User: The target is an Immunity protein 35 domain-containing protein from Mycolicibacter, possibly one domain of it: MSHASAVRGAPIDPELDTVLAEHGWILVDREGWSDTYDWPPSESDTTGDVTYLIITQPVPPLRTCPYRLCLVDGERLLYSTSDALVADLDAIEAYRFQRDKANREPPLNVFVHAALR

The starting design is a 93-residue minibinder: GKVYLLVEATEEQLKKAIEEIKKLGLDKGIKIQAFKLVNMYLIDLSGVPGLDKEIKDKIIMAFINHVPEVIVDEREAMDVAKKLEKAEKENAQ

Backbone model:
């Protein structure tokens, strides 16, 4: 069982870790299989949720999308490379919860969408 | 705290992963909630005796060896599971 006193390891993606820290993303969990970062500026006054990013260990061939972005409104964008994520990063950081525009179809295409990036 | 995984698997793939976990002696205390319409399973490891990083890692690897997708981040796993539970409730009406 892992608990709060566990020793933190090295970043899964050291270059992206530096970029995220420079931008102000907050590392909230590093458990060996994944690093999880919060984006506090996205915090919704309505739900209290934030956009967060999970970087998982790339374990081929089982895992094709190690960069897993969870937007503040629950939409998931899965990226196979850090370059694809970084290409969207400005838009990701600007995204805010919009109650009136939250009516979207279920994210069935999230798994397929990330395979195209 | 609570420890969850979410796996995408057929019943056959899930059984093979559980058999590997049983061979390692690590299956005690594992609870599984099925979302059959979408072949997803919420794996609750919170009750596994003596759970630590090493045991968790062995259990995760057993799933990776047999199933096409494992969500290892507990927040992501629970967020997806909540959406699946909501969908099942609406379908059960």
């Amino acid at each position: 069982m892992s608990h709060a006193s566990a020793v933190r390891g090295a970043p899964i993606d050291p270059e992206l870790d530096t970029v995220l820290a420079e931008h102000g993303w907050i590392l909230v969990d590093r458990e060996g299989w994944s690093d999880t970062y919060d984006w506090p500026p996205s915090e919704s006054d309505t739900t209290g949720d934030v956009t967060y990013l999970i970087i998982t260990q790339p374990v081929p061939p089982l895992r094709t999308c190690p960069y897993r972005l969870c937007l503040v409104d629950g939409e998931r964008l899965l990226y196979s490379t850090s370059d694809a994520l970084v290409a969207d990063l400005d838009a990701i950081e600007a995204y805010r919860f919009q109650r009136d525009k939250a009516n979207r179809e279920p994210p069935l295409n999230v798994f397929v969408h990330a395979a195209l990036r | 705290g609570k420890v969850y995984l979410l796996v995408e698997a057929t019943e056959e793939q899930l059984k093979k992963a559980i058999e590997e976990i049983k061979k390692l002696g690590l299956d005690k205390g594992i609870k599984i909630q099925a979302f059959k319409l979408v072949n997803m399973y919420l794996i609750d490891l919170s009750g596994v005796p003596g759970l630590d990083k090493e045991i968790k890692d062995k259990i995760i690897m057993a799933f990776i060896n047999h199933v096409p997708e494992v969500i290892v981040d507990e927040r992501e796993a629970m967020d997806v599971a909540k959406k699946l539970e909501k969908a099942e409730k609406e379908n059960a009406q």

How does it sit on the target?

Model: None of these binders has been made or tested, so all structures and binding effects are predictions. The binder's second helix gathers D57, I60, M61 and I64 around target W33. A strand and loop follow, with binder E69 pairing with target R68 and binder D73 hydrogen-bonding to target T36. On the third helix, binder R75 forms a salt bridge with target D38, and binder E76 with target R68 and R76. This design is our initial baseline.

User: What do the binder mutations I64V, I71L and D73R do?

Model: They are predicted to impair binding severely, leaving no reliable pose. I64V shortens a side chain resting on target W33 and L62, while D73R replaces the hydrogen-bond partner of target T36. Binder I71 only grazes the target. The effects cannot be separated.

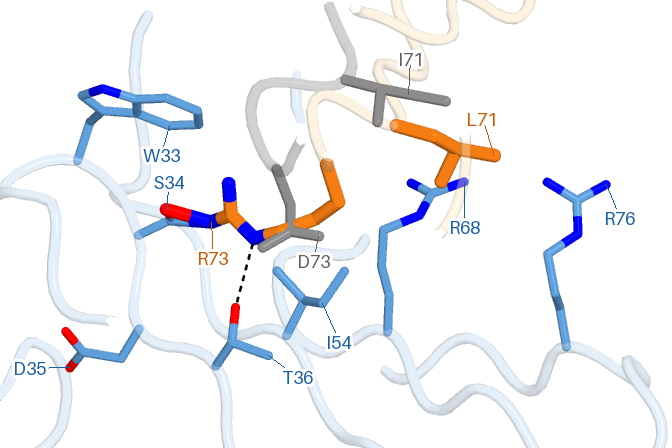
D73R and I71L near target T36, I54 and R68, with old side chains gray, new ones orange and target residues blue. The close-ups each come from a single predicted structure, whose polar contacts are dashed; a bond that most other predictions lack is treated as absent in the text.

User: What about I55K with P68N?

Model: This pair is predicted to improve binding and becomes the baseline. Binder position 55 has no lasting target contact before or after, and position 68 trades a glancing touch on target L62 for one on R63. These contacts don't explain the gain.

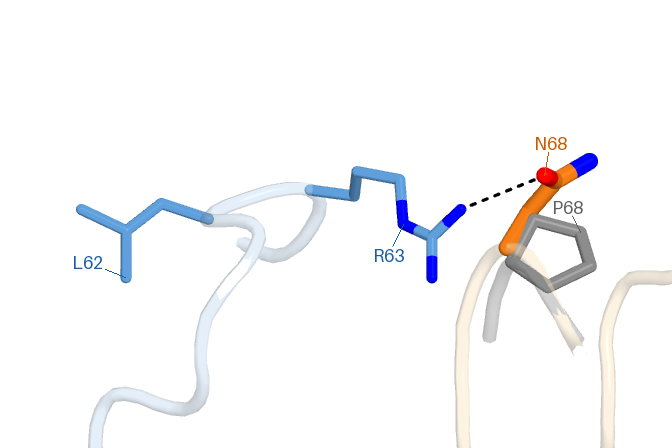
P68N beside target L62 and R63.

User: And I64L, I71N and E76R?

Model: The variant is predicted to destabilize the complex greatly, and it has no dependable pose. In the baseline, binder I64 lies against target W33 and V59, and binder E76 pairs with target R68 and R76. An arginine facing those two arginines probably repels them, though the other mutations may contribute.

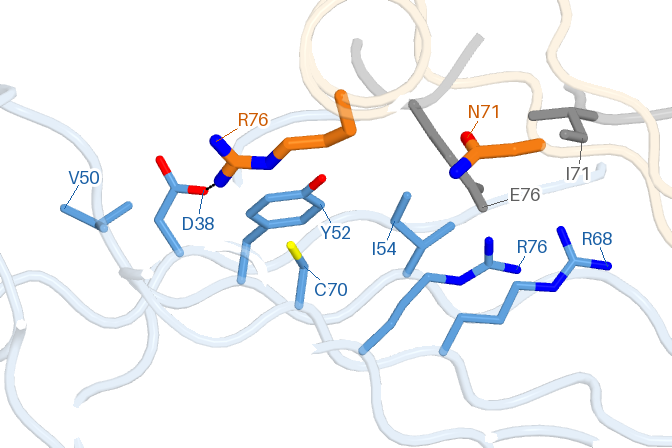
E76R and I71N near target I54, R68, C70 and R76.

User: How do D57G, V67S and R75I fare?

Model: They are predicted to impair binding sharply. No clear pose remains. The original residues hydrogen-bond to target W33, make a backbone hydrogen bond with target R63 and pair with target D38, respectively. Glycine and isoleucine cannot supply the side-chain bonds, which may explain the loss.

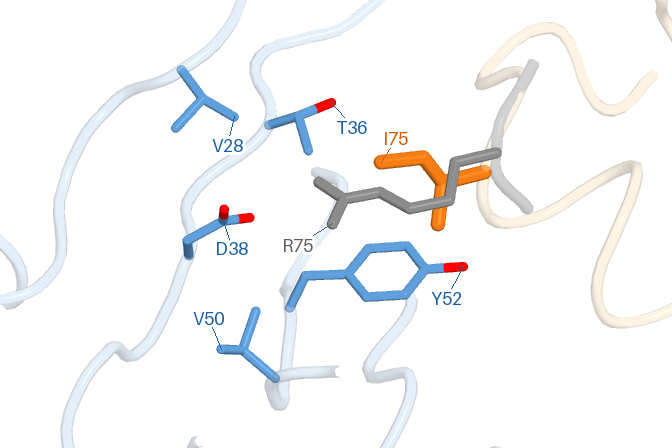
R75I overlaid on the baseline pose, near target D38 and Y52.

User: What happens with E69R and E76G?

Model: Together they are predicted to destabilize the complex severely, with no settled placement. Both binder glutamates form salt bridges with target R68, and E76 also reaches target R76. Removing one charge and reversing the other likely makes a poor match for this basic patch.

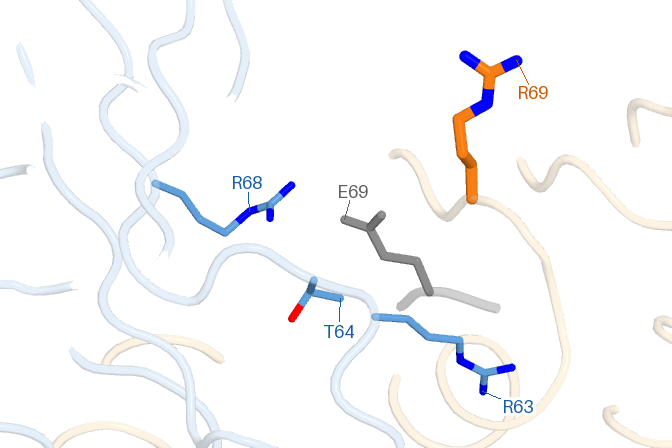
E69R superimposed on the baseline pose, beside target R63, T64 and R68.

User: What about V72I, D73E and R75Q?

Model: These are predicted to impair binding greatly, and the pose becomes uncertain. V72I enlarges a side chain touching target W33, D73E lengthens the partner of target T36, and R75Q removes the charge facing target D38. Either tight spacing or the missing salt bridge could be responsible.

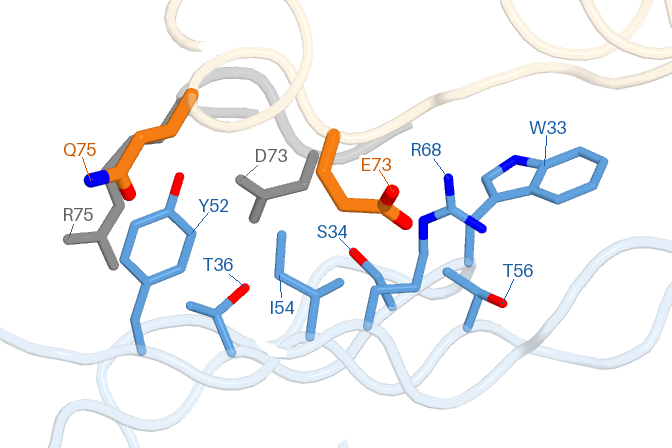
D73E and R75Q near target W33, T36, Y52 and I54.

User: And I60A, I71M and K83G?

Model: This set is predicted to destabilize the complex substantially. Binder A60 loses isoleucine's contact with target W33, and binder G83 loses lysine's hydrogen bond to the backbone of target G74. Position 71 stays peripheral. The binder also shifts, and its E76 leaves target C70.

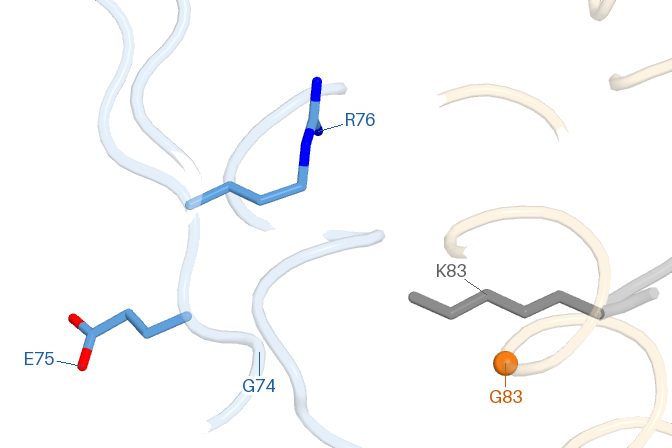
K83G beside target G74, E75 and R76.

User: What does N68I with R75I do?

Model: It is predicted to impair binding heavily, without a trustworthy pose. Binder N68 merely brushes target R63, whereas binder R75 pairs with target D38 and lies against Y52. That makes R75I the likelier cause.

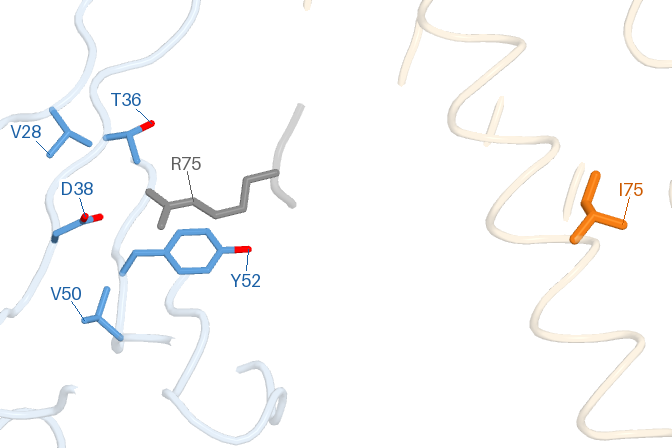
R75I placed on the baseline pose, with target T36, D38 and Y52.

User: How about Q33K, K53E and D73N?

Model: These mutations are predicted to stabilize the complex, and all three join the baseline. Binder N73 keeps aspartate's contacts with target T36 and I54, adds a hydrogen bond to target S34, and removes a negative charge near target D29. That plausibly helps, though no variant isolates it. Binder position 33 stays off the interface, and K53E gives up a hydrogen bond to the backbone of target E31. Elsewhere, binder M61 gains contact with target V59.

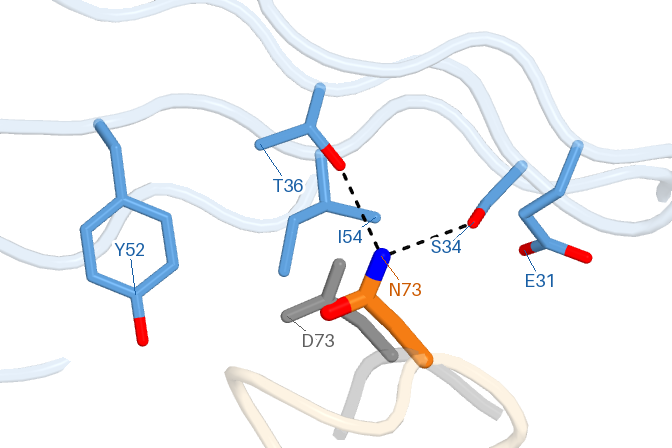
D73N among target S34, T36 and I54.

User: And E8S with A87L?

Model: Binding is predicted to stay about the same, so neither is kept. Neither position has a persistent target contact, with the old side chain or the new.

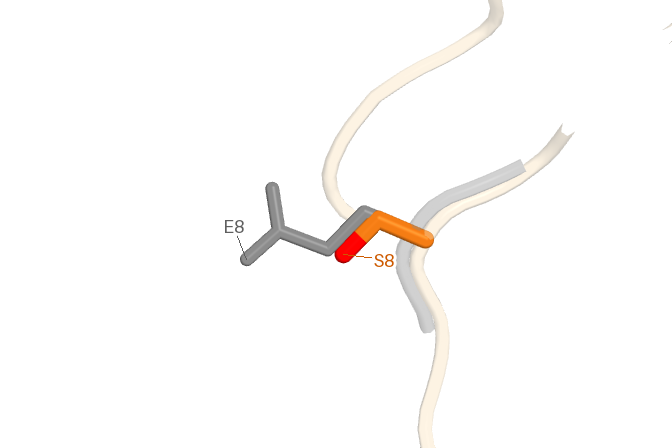
E8S, with no target residue close enough to draw.

User: What do D57W, V72I and R75N do?

Model: They are predicted to destabilize the complex greatly, leaving no credible pose. Binder D57 and V72 both touch target W33, so larger side chains may crowd it. Asparagine also cannot reproduce binder R75's salt bridge to target D38.

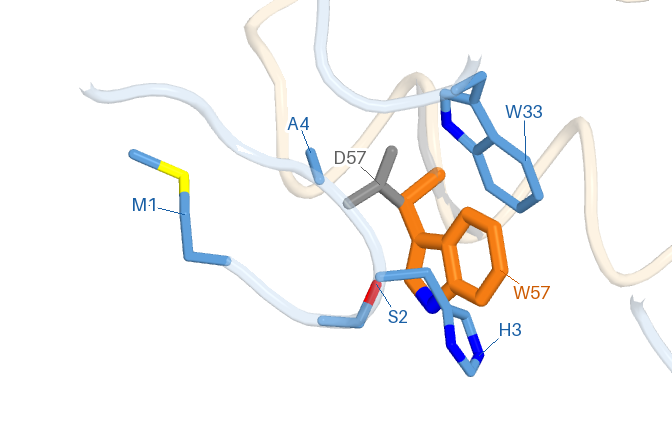
D57W overlaid on the baseline pose, near target W33 and M1 through A4.

User: What about E69T and R75M?

Model: This variant is predicted to impair binding severely, and its placement is unresolved. It removes the binder charges that pair with target R68 and D38. Methionine offers much of arginine's length, but cannot form a salt bridge.

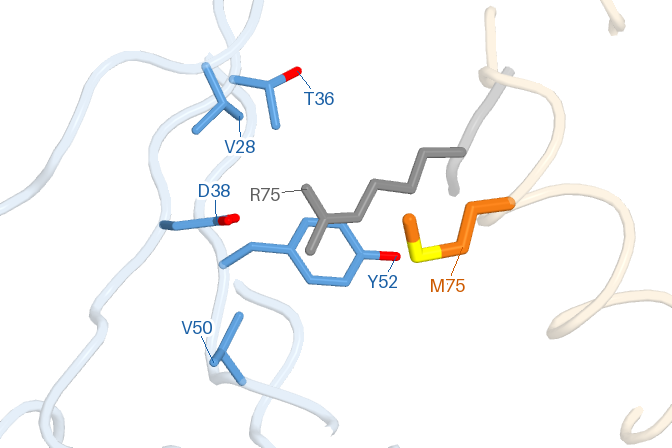
R75M superimposed on the baseline pose, near target D38 and Y52.

User: And N68F with R75F?

Model: The two are predicted to destabilize the complex sharply. No reliable pose emerges. Binder N68 only skims target L62. At position 75, phenylalanine could in principle lie against target Y52, but it offers target D38 no charge.

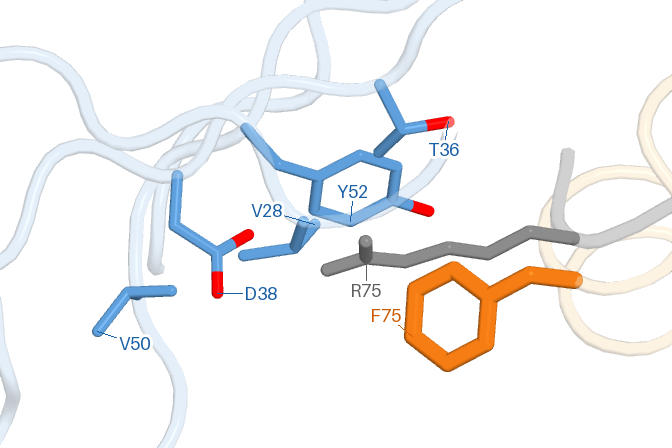
R75F near target D38, V50 and Y52.

User: How do N65T, E76L and K83M fare?

Model: They are predicted to impair binding greatly. Binder L76 still touches target I54 and R68 and reaches F111, but both salt bridges disappear. Binder M83 exchanges the hydrogen bond to target G74 for contacts with target R76 and P106, while position 65 makes no steady contact. The pose moves, separating binder M61 from target V59 and binder V80 from target R76. The new nonpolar contacts apparently cannot make up for these losses.

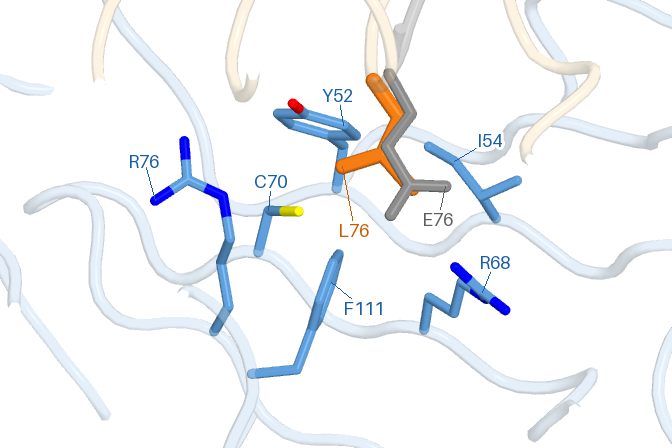
E76L among target I54, R68, R76 and F111.

User: What happens with R75E and E76A?

Model: This pair is predicted to destabilize the complex severely, with no convincing pose. R75E puts an acid where arginine pairs with target D38, likely causing repulsion, and E76A removes the acid shared by target R68 and R76.

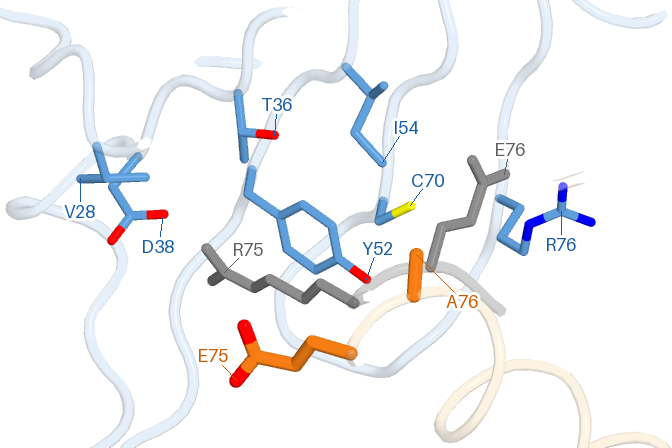
R75E and E76A laid over the baseline pose, near target D38, Y52, I54 and R76.

User: And E74S, A87L and N91L?

Model: The combination is predicted to improve binding and becomes the baseline. All three sit on the binder's third helix without steady target contacts before or after, so contacts offer no explanation. A87L also appears in the neutral variant with E8S, which argues against crediting it alone.

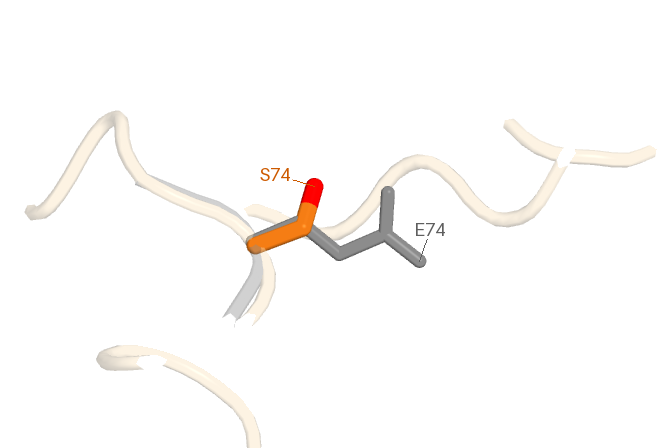
E74S, with no target residue within drawing distance.

User: What about R75W with D79E?

Model: They are predicted to impair binding heavily, and no pose is dependable. Both original residues meet target Y52, binder D79 through a hydrogen bond. Tryptophan forfeits the salt bridge to target D38, and the longer glutamate may misplace that hydrogen bond.

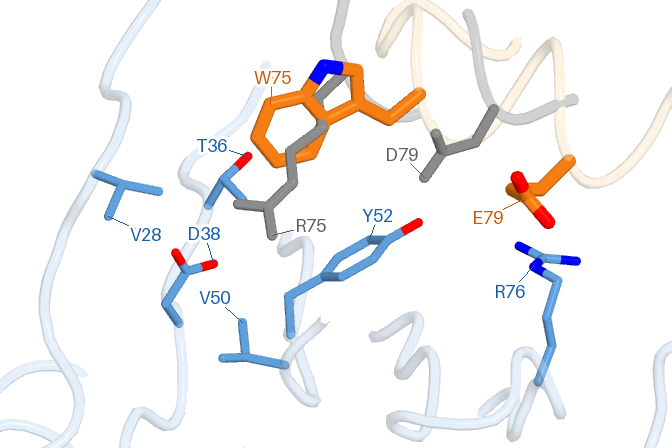
R75W and D79E near target D38, Y52 and R76.

User: And V70A with N73M?

Model: This variant is predicted to destabilize the complex substantially. V70A trades packing against target L62 for a faint contact with T64. Binder M73 rests against target S34, I54 and T56 but loses asparagine's hydrogen bonds, suggesting that packing is a poor substitute here. As the pose shifts, binder M61 leaves target W33, binder V72 leaves target T56, and binder E76 exchanges target I54 for C70.

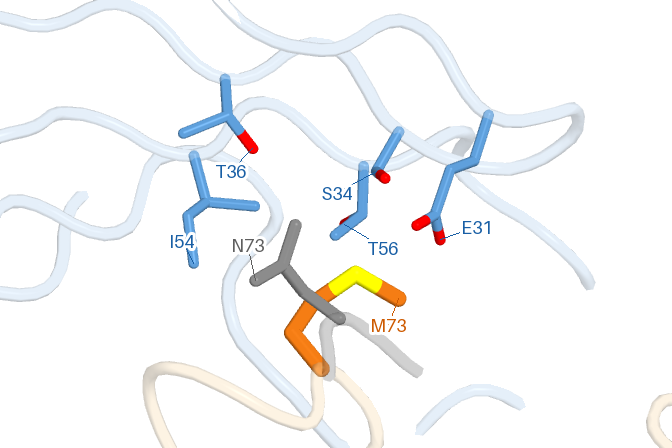
N73M among target S34, T36, I54 and T56.

User: Which design is best overall?

Model: The baseline carrying Q33K, K53E, I55K, P68N, D73N, E74S, A87L and N91L is predicted to improve binding greatly over the start, with a confidently modelled interface. Its sequence is: GKVYLLVEATEEQLKKAIEEIKKLGLDKGIKIKAFKLVNMYLIDLSGVPGLDEEKKDKIIMAFINHVNEVIVNSREAMDVAKKLEKLEKELAQ

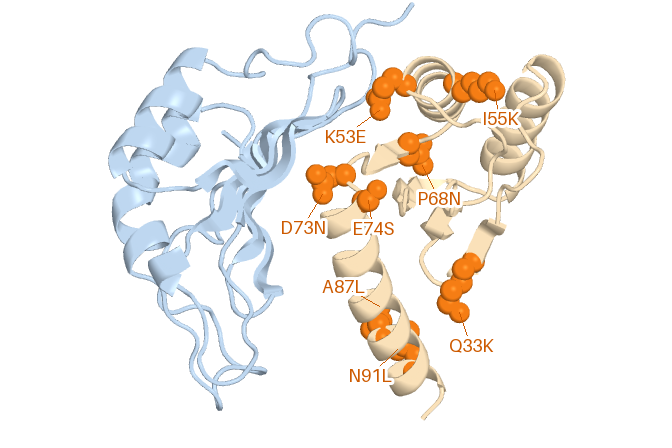
The final complex, with the target pale blue, the binder pale orange and side chains that differ from the start as orange spheres.

User: What does this target want from a binder?

Model: The predictions favor nonpolar side chains at binder I60, M61, I64 and V72 around target W33, with binder D57 hydrogen-bonding to it and binder V70 against target L62. At position 73 they favor a compact, neutral hydrogen-bonding residue, asparagine, facing target S34 and T36.

They also favor complementary charges: binder R75 against target D38, and binder E76 against target R68 and R76. Binder D79 and K83 add hydrogen bonds to target Y52 and G74. In the final model, binder E53 and K56 pair with target R8 and E31, respectively, although E53 also lies near that glutamate.

The changes to avoid are replacing binder R75 or E76, resizing the residues around target W33, and lengthening the side chain at binder position 73. Every such variant is predicted to bind far worse, though each carries several mutations, so the evidence is stronger for the pattern than for any single residue.